Biochemist: The site on this OsmC family peroxiredoxin, from a Candidatus Bathyarchaeota archaeon, mixes aromatic and aliphatic side chains with many lysines. A binder has to cover a greasy patch while accommodating positive charge.

The target sequence is: MDGGNQFLAEKIFVYRSKVNWKKEKIGILVFEEKPEIVFTIPKEFGGEENFLTPEDLFLASINACVLTSFLYFSKIFQLKILSYTSTAEGTIKKVGEPYVFTEVNIKPIIEVETKEEKEKAVKVMETAKKHCVVSKSVEGKVNVIIQPTIRIRGE

The starting design, a 65-residue minibinder, is: NNYEEEVEREVEEMLGMGFLENELEYAIEVLEELVEEAEDAGDEEDTKMYRMRLEVVEKVYERIQ

Folding the sequences together gives this model.
């Protein structure tokens, strides 16, 4: 099969971030034309409480990616949802020398109007799981588990 | 028929959503993969759904050219 396997164009997307040391253990992430993020090292390693950490950002990036992938495919499948909320938990264990993430559990709760929309949302979530860039980027290293609950309003 | 009417209705709605060319190109690639996977699995219901979605997206892509 020759003609079905040719891709004539490869698209490459580049993302950039900058970090500036602020003081002590506090850094600032800077992105062009975007809000800054203040962060520190994790408290279990001597960081200050009440700041985000690299671990929080890693977990949040996966949790957010599931949402954005779901929204993208929702538009493609013309799925209408009433709400989307997701909590995420990340587990860090010592594997060999360093502590690493071993598991990320994402629990979306999605509300839809009808049974038809619920059935569509199941398929949209399955598609989103397969094509979530951030989640796929860590596949094979971190066990990313996505456990959606899809509810029909009033049930 | 109802199928053709539904496809055209969804094309009109999607045209109003402001999709970018690259968004539609990526969606076509994903939908083609989903159709093939569903066909290989013998899943007639999913094959029908993904093919209809693919047709809608392809028509939108053509109309914004």
């Amino acid at each position: 099969m020759d003609g079905g396997n040719q891709f004539l164009a490869e698209k490459i997307f580049v993302y950039r971030s900058k970090v500036n040391w602020k003081k002590e253990k506090i850094g600032i992430l800077v992105f062009e034309e975007k809000p800054e993020i203040v962060f520190t090292i994790p408290k279990e390693f001597g960081g200050e409480e009440n700041f985000l950490t690299p671990e929080d950002l890693f977990l949040a990036s996966i949790n957010a990616c599931v949402l954005t992938s779901f929204l993208y495919f929702s538009k493609i499948f013309q799925l209408k949802i009433l709400s989307y909320t997701s909590t995420a938990e990340g587990t860090i264990k010592k594997v060999g020398e360093p502590y690493v993430f071993t598991e990320v559990n994402i629990k979306p709760i999605i509300e839809v109007e009808t049974k038809e929309e619920k059935e569509k949302a199941v398929k949209v979530m399955e598609t989103a799981k397969k094509h979530c860039v951030v989640s796929k980027s860590v596949e094979g290293k971190v066990n990313v588990i996505i456990q959606p609950t899809i509810r029909i309003r009033g049930e | 028929n109802n199928y053709e009417e539904e496809v055209e209705r969804e094309v009109e709605e999607m045209l109003g959503m402001g999709f970018l060319e690259n968004e539609l190109e990526y969606a076509i690639e994903v939908l083609e993969e989903l159709v093939e996977e569903a066909e290989d699995a013998g899943d007639e219901e999913d094959t029908k759904m993904y093919r209809m979605r693919l047709e809608v997206v392809e028509k939108v892509y053509e109309r914004i050219q």

Structural biologist: Every structure and outcome here comes from computational prediction, with nothing measured at the bench. The binder's three helices and a loop cover target Y72, F73, I76 and F77, while its acidic residues pair with target K11, K123 and K130. Each round edits the incumbent, the best design so far.

Biochemist: What does E23G+V30F+E33Q do? In the binder's second helix, E23 touches target Y72, V30 meets target F73 and H131, and E33 grazes that histidine.

Structural biologist: Predicted affinity is far lower, and no reliable pose emerges. Glycine may loosen the helix and phenylalanine may crowd the target's rings, but their effects cannot be separated.

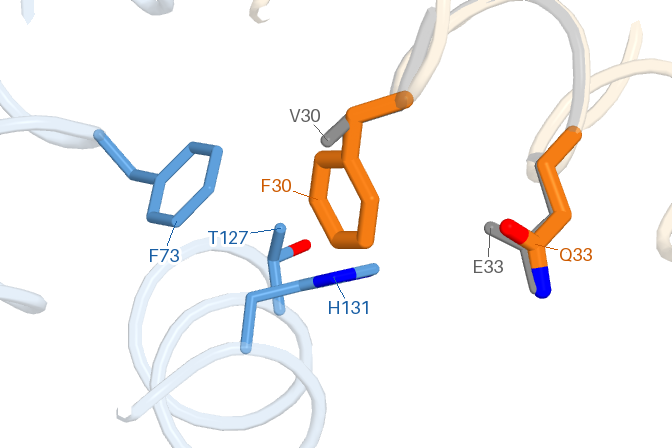
V30F and E33Q are overlaid on the incumbent's pose, with old side chains gray, new ones orange, and target F73, T127 and H131 blue. Here and below, any dashes link polar atoms that lie close in one sampled model; some don't hold up in repeat predictions, and the text doesn't count them.

Biochemist: And Y26V+A27Y+Y50I? Y26 and A27 contact target Y72, A27 also meets target I76, and Y50, in the third helix, rests on target F77.

Structural biologist: This is predicted to weaken binding. The placement is uncertain, though tyrosine may be too bulky for alanine's space.

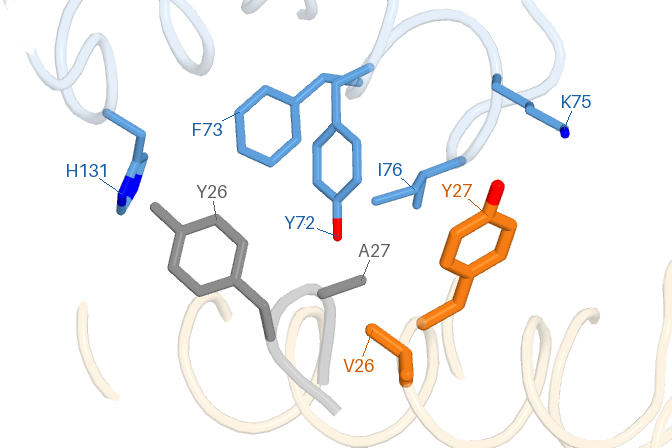
A27Y and Y26V appear with target Y72, F73 and I76.

Biochemist: What about F19M+Y50I? The binder's loop residue F19 lies against target K75 and I76, and Y50 against target F77.

Structural biologist: Predicted affinity is about the same, so the incumbent stays. M19 keeps both partners, while I50 loses its contact and binder M49 reaches target F77. The tyrosine therefore looks dispensable here.

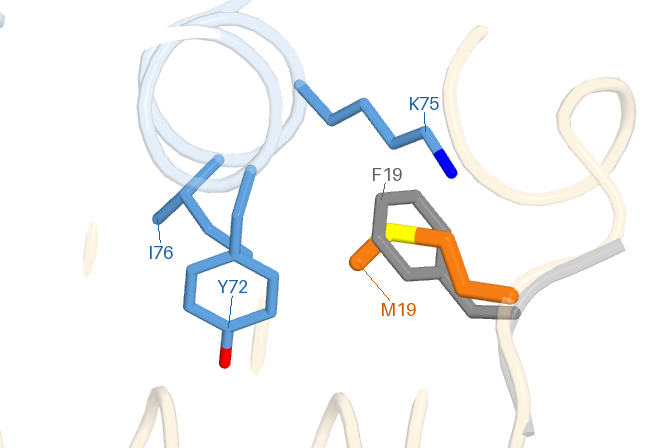
F19M is shown beside target Y72, K75 and I76.

Biochemist: How does A27Y+R53M fare? A27 adjoins target Y72 and I76. R53, in the third helix, lies on target I76 and F77 and hydrogen-bonds to Q78 and the I76 backbone.

Structural biologist: It is less likely to bind, by the model. Y27 contacts target Y72, F73 and I76, and M53 keeps the packing without the hydrogen bonds. Binder E13 and M14 lose their hold on target Q78, so the added ring may not repay what is lost nearby.

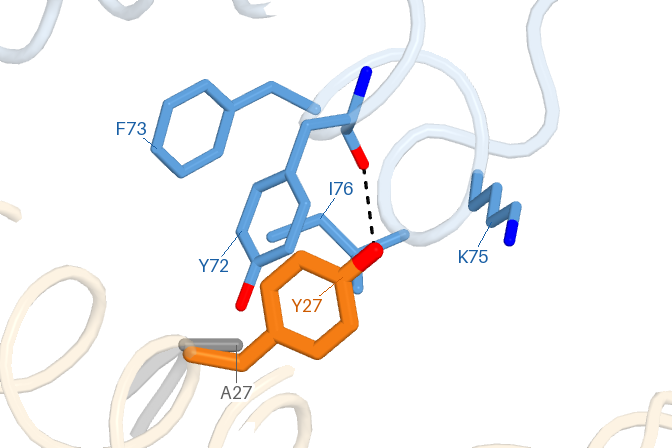
A27Y is drawn among target Y72, F73, K75 and I76.

Biochemist: Take E23D+Y26R+Y50Q. E23 and Y26 both lean on target Y72, and Y50 on target F77.

Structural biologist: Binding is predicted to weaken sharply, with no dependable pose. Shortening one side chain and charging another may uncover target Y72, and arginine could be unwelcome on a lysine-rich surface.

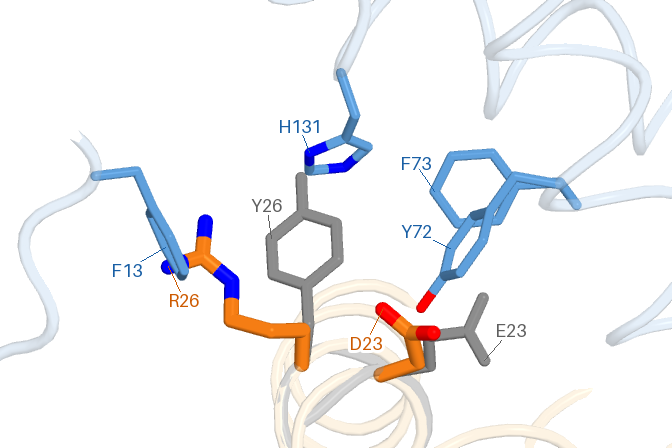
Y26R and E23D are overlaid on the incumbent's pose near target F13, Y72 and F73.

Biochemist: What of F19L+Y26W+A27Y? The original residues together cover target Y72, K75 and I76.

Structural biologist: Predicted affinity is much lower, and the model cannot place the binder with confidence. All three replacements offer hydrophobic surface, so shape may be the difficulty.

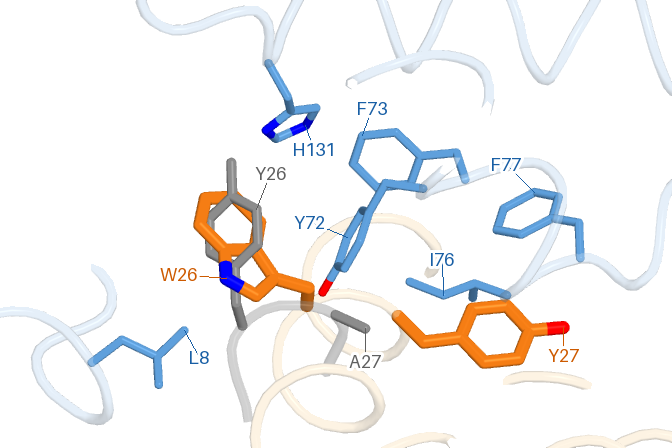
Y26W and A27Y appear with target Y72, F73, I76 and F77.

Biochemist: Further along the second helix, L34 brushes target F77, T127 and K130, and E37 forms a salt bridge with that lysine. What follows from L34F+E37D?

Structural biologist: The pair is predicted to weaken binding. F34 settles against target T127, K130 and H131, but D37 has no lasting contact. Aspartate may be too short for the salt bridge.

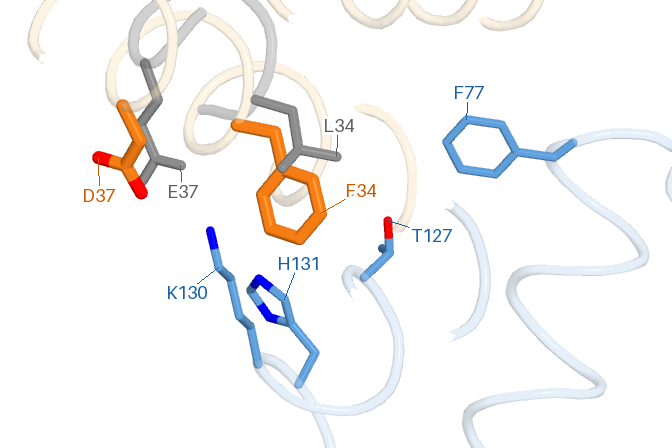
L34F and E37D are shown with target F77, T127, K130 and H131.

Biochemist: And G16K+M17L, in the first helix? G16 has no regular partner, and M17 touches target K75.

Structural biologist: Predicted binding is essentially unchanged, and neither edit is kept. K16 stays unengaged, while L17 meets target K75, apparently an adequate nonpolar substitute.

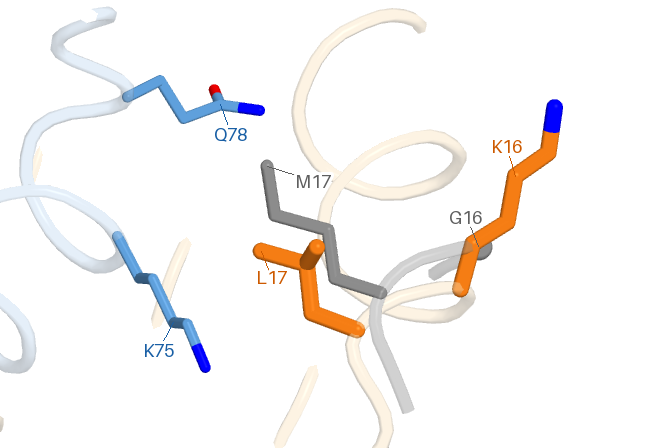
M17L and G16K are drawn with target K75 and Q78.

Biochemist: Consider M14Q+D46Y+Y50K. M14, in the first helix, contacts target I76 and Q78. In the third, D46 pairs with target K123 and Y50 touches target F77.

Structural biologist: The model finds this far less likely to bind and gives no trustworthy pose. Removing an acid while adding a lysine plausibly spoils the charge match.

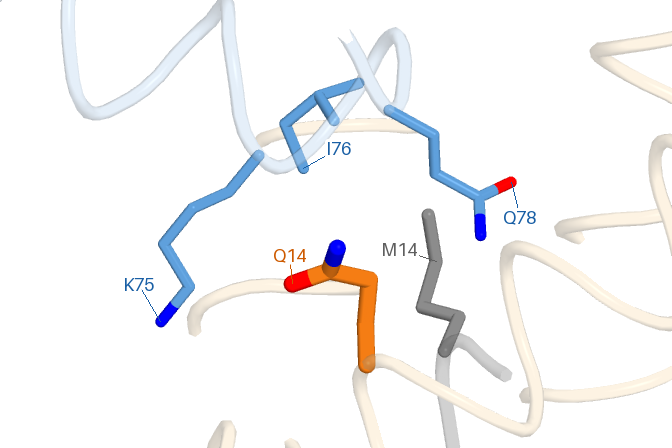
M14Q is overlaid on the incumbent's pose beside target K75, I76 and Q78.

Biochemist: What happens with F19E+V30L+L31I? F19 covers target K75 and I76, V30 meets target F73 and H131, and L31 touches target F77.

Structural biologist: Predicted affinity drops steeply, leaving the pose unresolved. A carboxylate beside target I76 could be costly to bury, and altered branching at the other positions may disturb the fit.

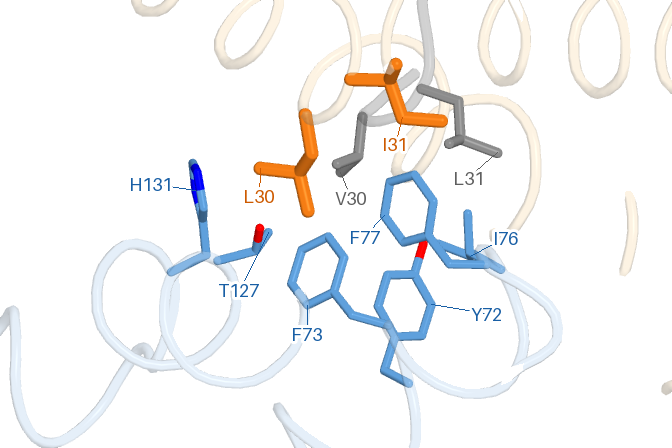
V30L and L31I appear with target F73, I76, F77 and H131.

Biochemist: And F19Y+E23L+Y26K? F19 sits on target K75 and I76, the other two on target Y72.

Structural biologist: These edits are predicted to weaken binding greatly. With no credible pose, I can only infer that losing an acid and swapping a ring for lysine suits this aromatic, positive surface poorly.

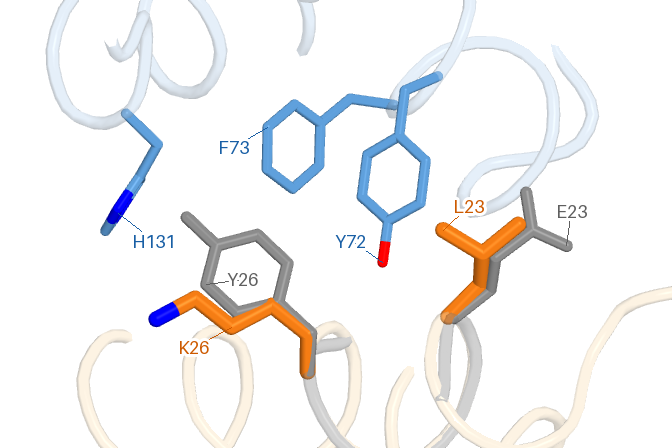
Y26K and E23L are overlaid on the incumbent's pose near target Y72, F73 and H131.

Biochemist: How about L20T+N22F? L20, in the loop, has no stable contact, and N22, early in the second helix, hydrogen-bonds to target K11.

Structural biologist: This is predicted to strengthen binding and becomes the incumbent. F22 lies against target K11 and F13, binder E25 gains target L8, and T20 remains unengaged. A ring can cover both lysine's hydrocarbon stem and another ring, a likely benefit, although neither edit is tested alone.

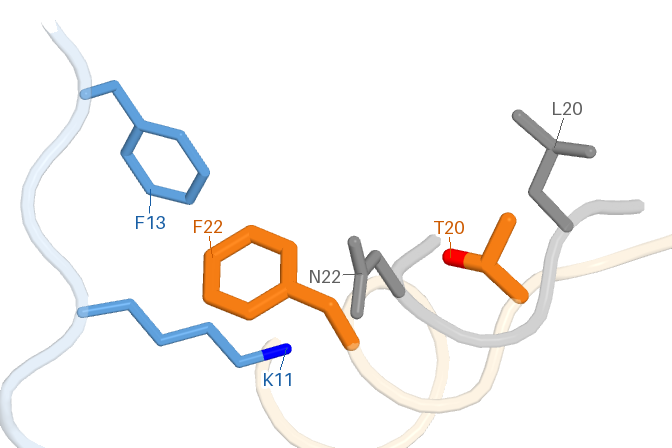
N22F and L20T are shown with target K11 and F13.

Biochemist: From there, what does E23W+D46W+R53L do? E23 touches target Y72, D46 pairs with target K123, and R53 now simply rests on target I76 and F77.

Structural biologist: Predicted affinity is far lower. The tryptophans keep those partners and L53 retains target F77, but the pose shifts and binder L31 and M49 lose contacts. Extra bulk and the missing salt bridge may both contribute.

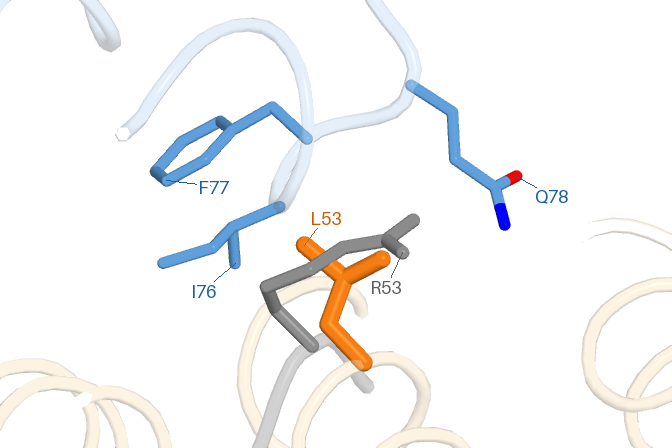
R53L is drawn beside target I76, F77 and Q78.

Biochemist: And E10R+R53N? E10, in the first helix, only skims target Q78, while R53 lies on target I76 and F77.

Structural biologist: It is more likely to bind, by the model, and both edits carry forward. R10 lies along target Q78 and hydrogen-bonds to it, while N53 bonds to the target's I76 backbone. Together they may satisfy the patch's polar edge better.

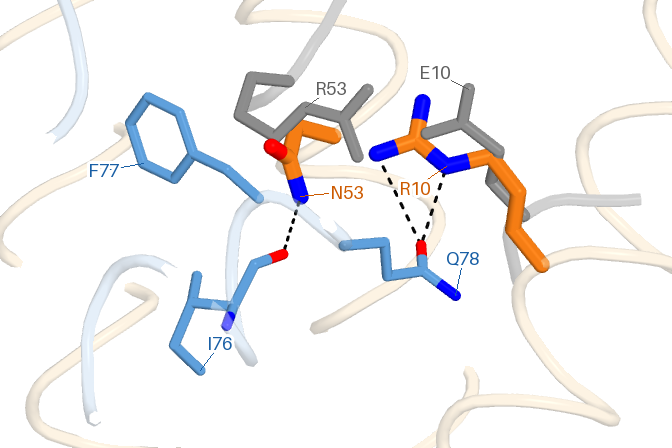
R53N and E10R appear with target I76, F77 and Q78.

Biochemist: What about E5A+M14G+M49F? Binder E5, in the first helix, has no consistent partner. M14 meets target I76 and Q78, and M49, in the third helix, touches target K123.

Structural biologist: Predicted affinity is higher, making this the incumbent. F49 spans target F77, K120 and K123. A5 stays unengaged and G14 scarcely reaches target Q78, but binder R10 gains a hydrogen bond to the target's F77 backbone. The ring's broader coverage may help, and glycine may make room for the arginine.

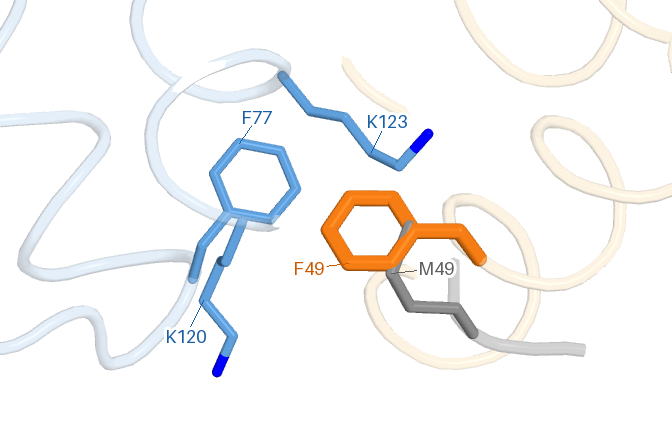
M49F is shown among target F77, K120 and K123.

Biochemist: How does R10K+Y26L+E33R compare? R10 bonds to target F77 and Q78, Y26 leans on target Y72, and E33 grazes target H131.

Structural biologist: Binding is predicted to weaken. K10 keeps the backbone hydrogen bond with target Q78 but loses the others, while L26 and R33 keep their predecessors' partners. Lysine probably cannot reproduce arginine's spread of hydrogen-bond donors, though the other edits may matter.

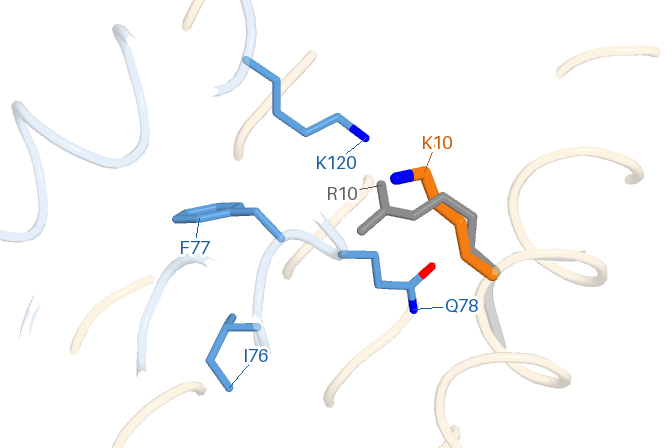
R10K is drawn with target F77, Q78 and K120.

Biochemist: And F19V+E29D? F19 covers target K75 and I76, and E29, in the second helix, makes no persistent contact.

Structural biologist: Predicted affinity is lower. V19 keeps target K75 but loses I76, and D29 just brushes target N5. Valine may be too short to span what phenylalanine and methionine both reach.

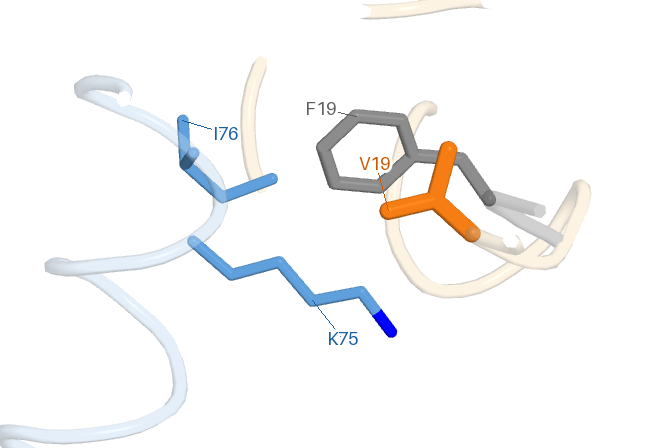
F19V appears beside target K75 and I76.

Biochemist: Which design comes out best overall?

Structural biologist: The one carrying E5A+E10R+M14G+L20T+N22F+M49F+R53N. Its predicted affinity is far higher than the starting design's, and its interface is confidently modelled.

Its sequence is: NNYEAEVERRVEEGLGMGFTEFELEYAIEVLEELVEEAEDAGDEEDTKFYRMNLEVVEKVYERIQ

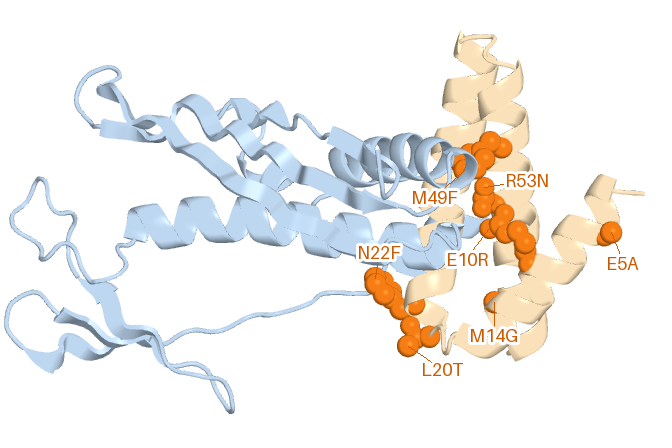
The final complex shows the target in pale blue and the binder in pale orange, with side chains that differ from the start as orange spheres.

Biochemist: So what does this target want from a binder?

Structural biologist: The predictions favor a close-fitting second helix over target Y72, F73, I76 and F77, with acidic E23, aromatic Y26, small A27 and aliphatic V30 and L31. Binder position 19 suits a long hydrophobic side chain, phenylalanine or methionine, that spans target K75 and I76.

Around that core, they favor rings at binder positions 22 and 49, each meeting both lysine and phenylalanine on the target. Binder R10 supplies hydrogen bonds at target F77 and Q78, while N53 ends up resting on that phenylalanine. Binder E23, E37 and D46 pair with target K75, K130 and K123, respectively.

Because the edits come in groups, these preferences are inferences. Still, the predictions argue against bulk at binder positions 27 and 30, a short or charged residue at 19, positive charge at 26, and removing or shortening the acids that meet the target's lysines.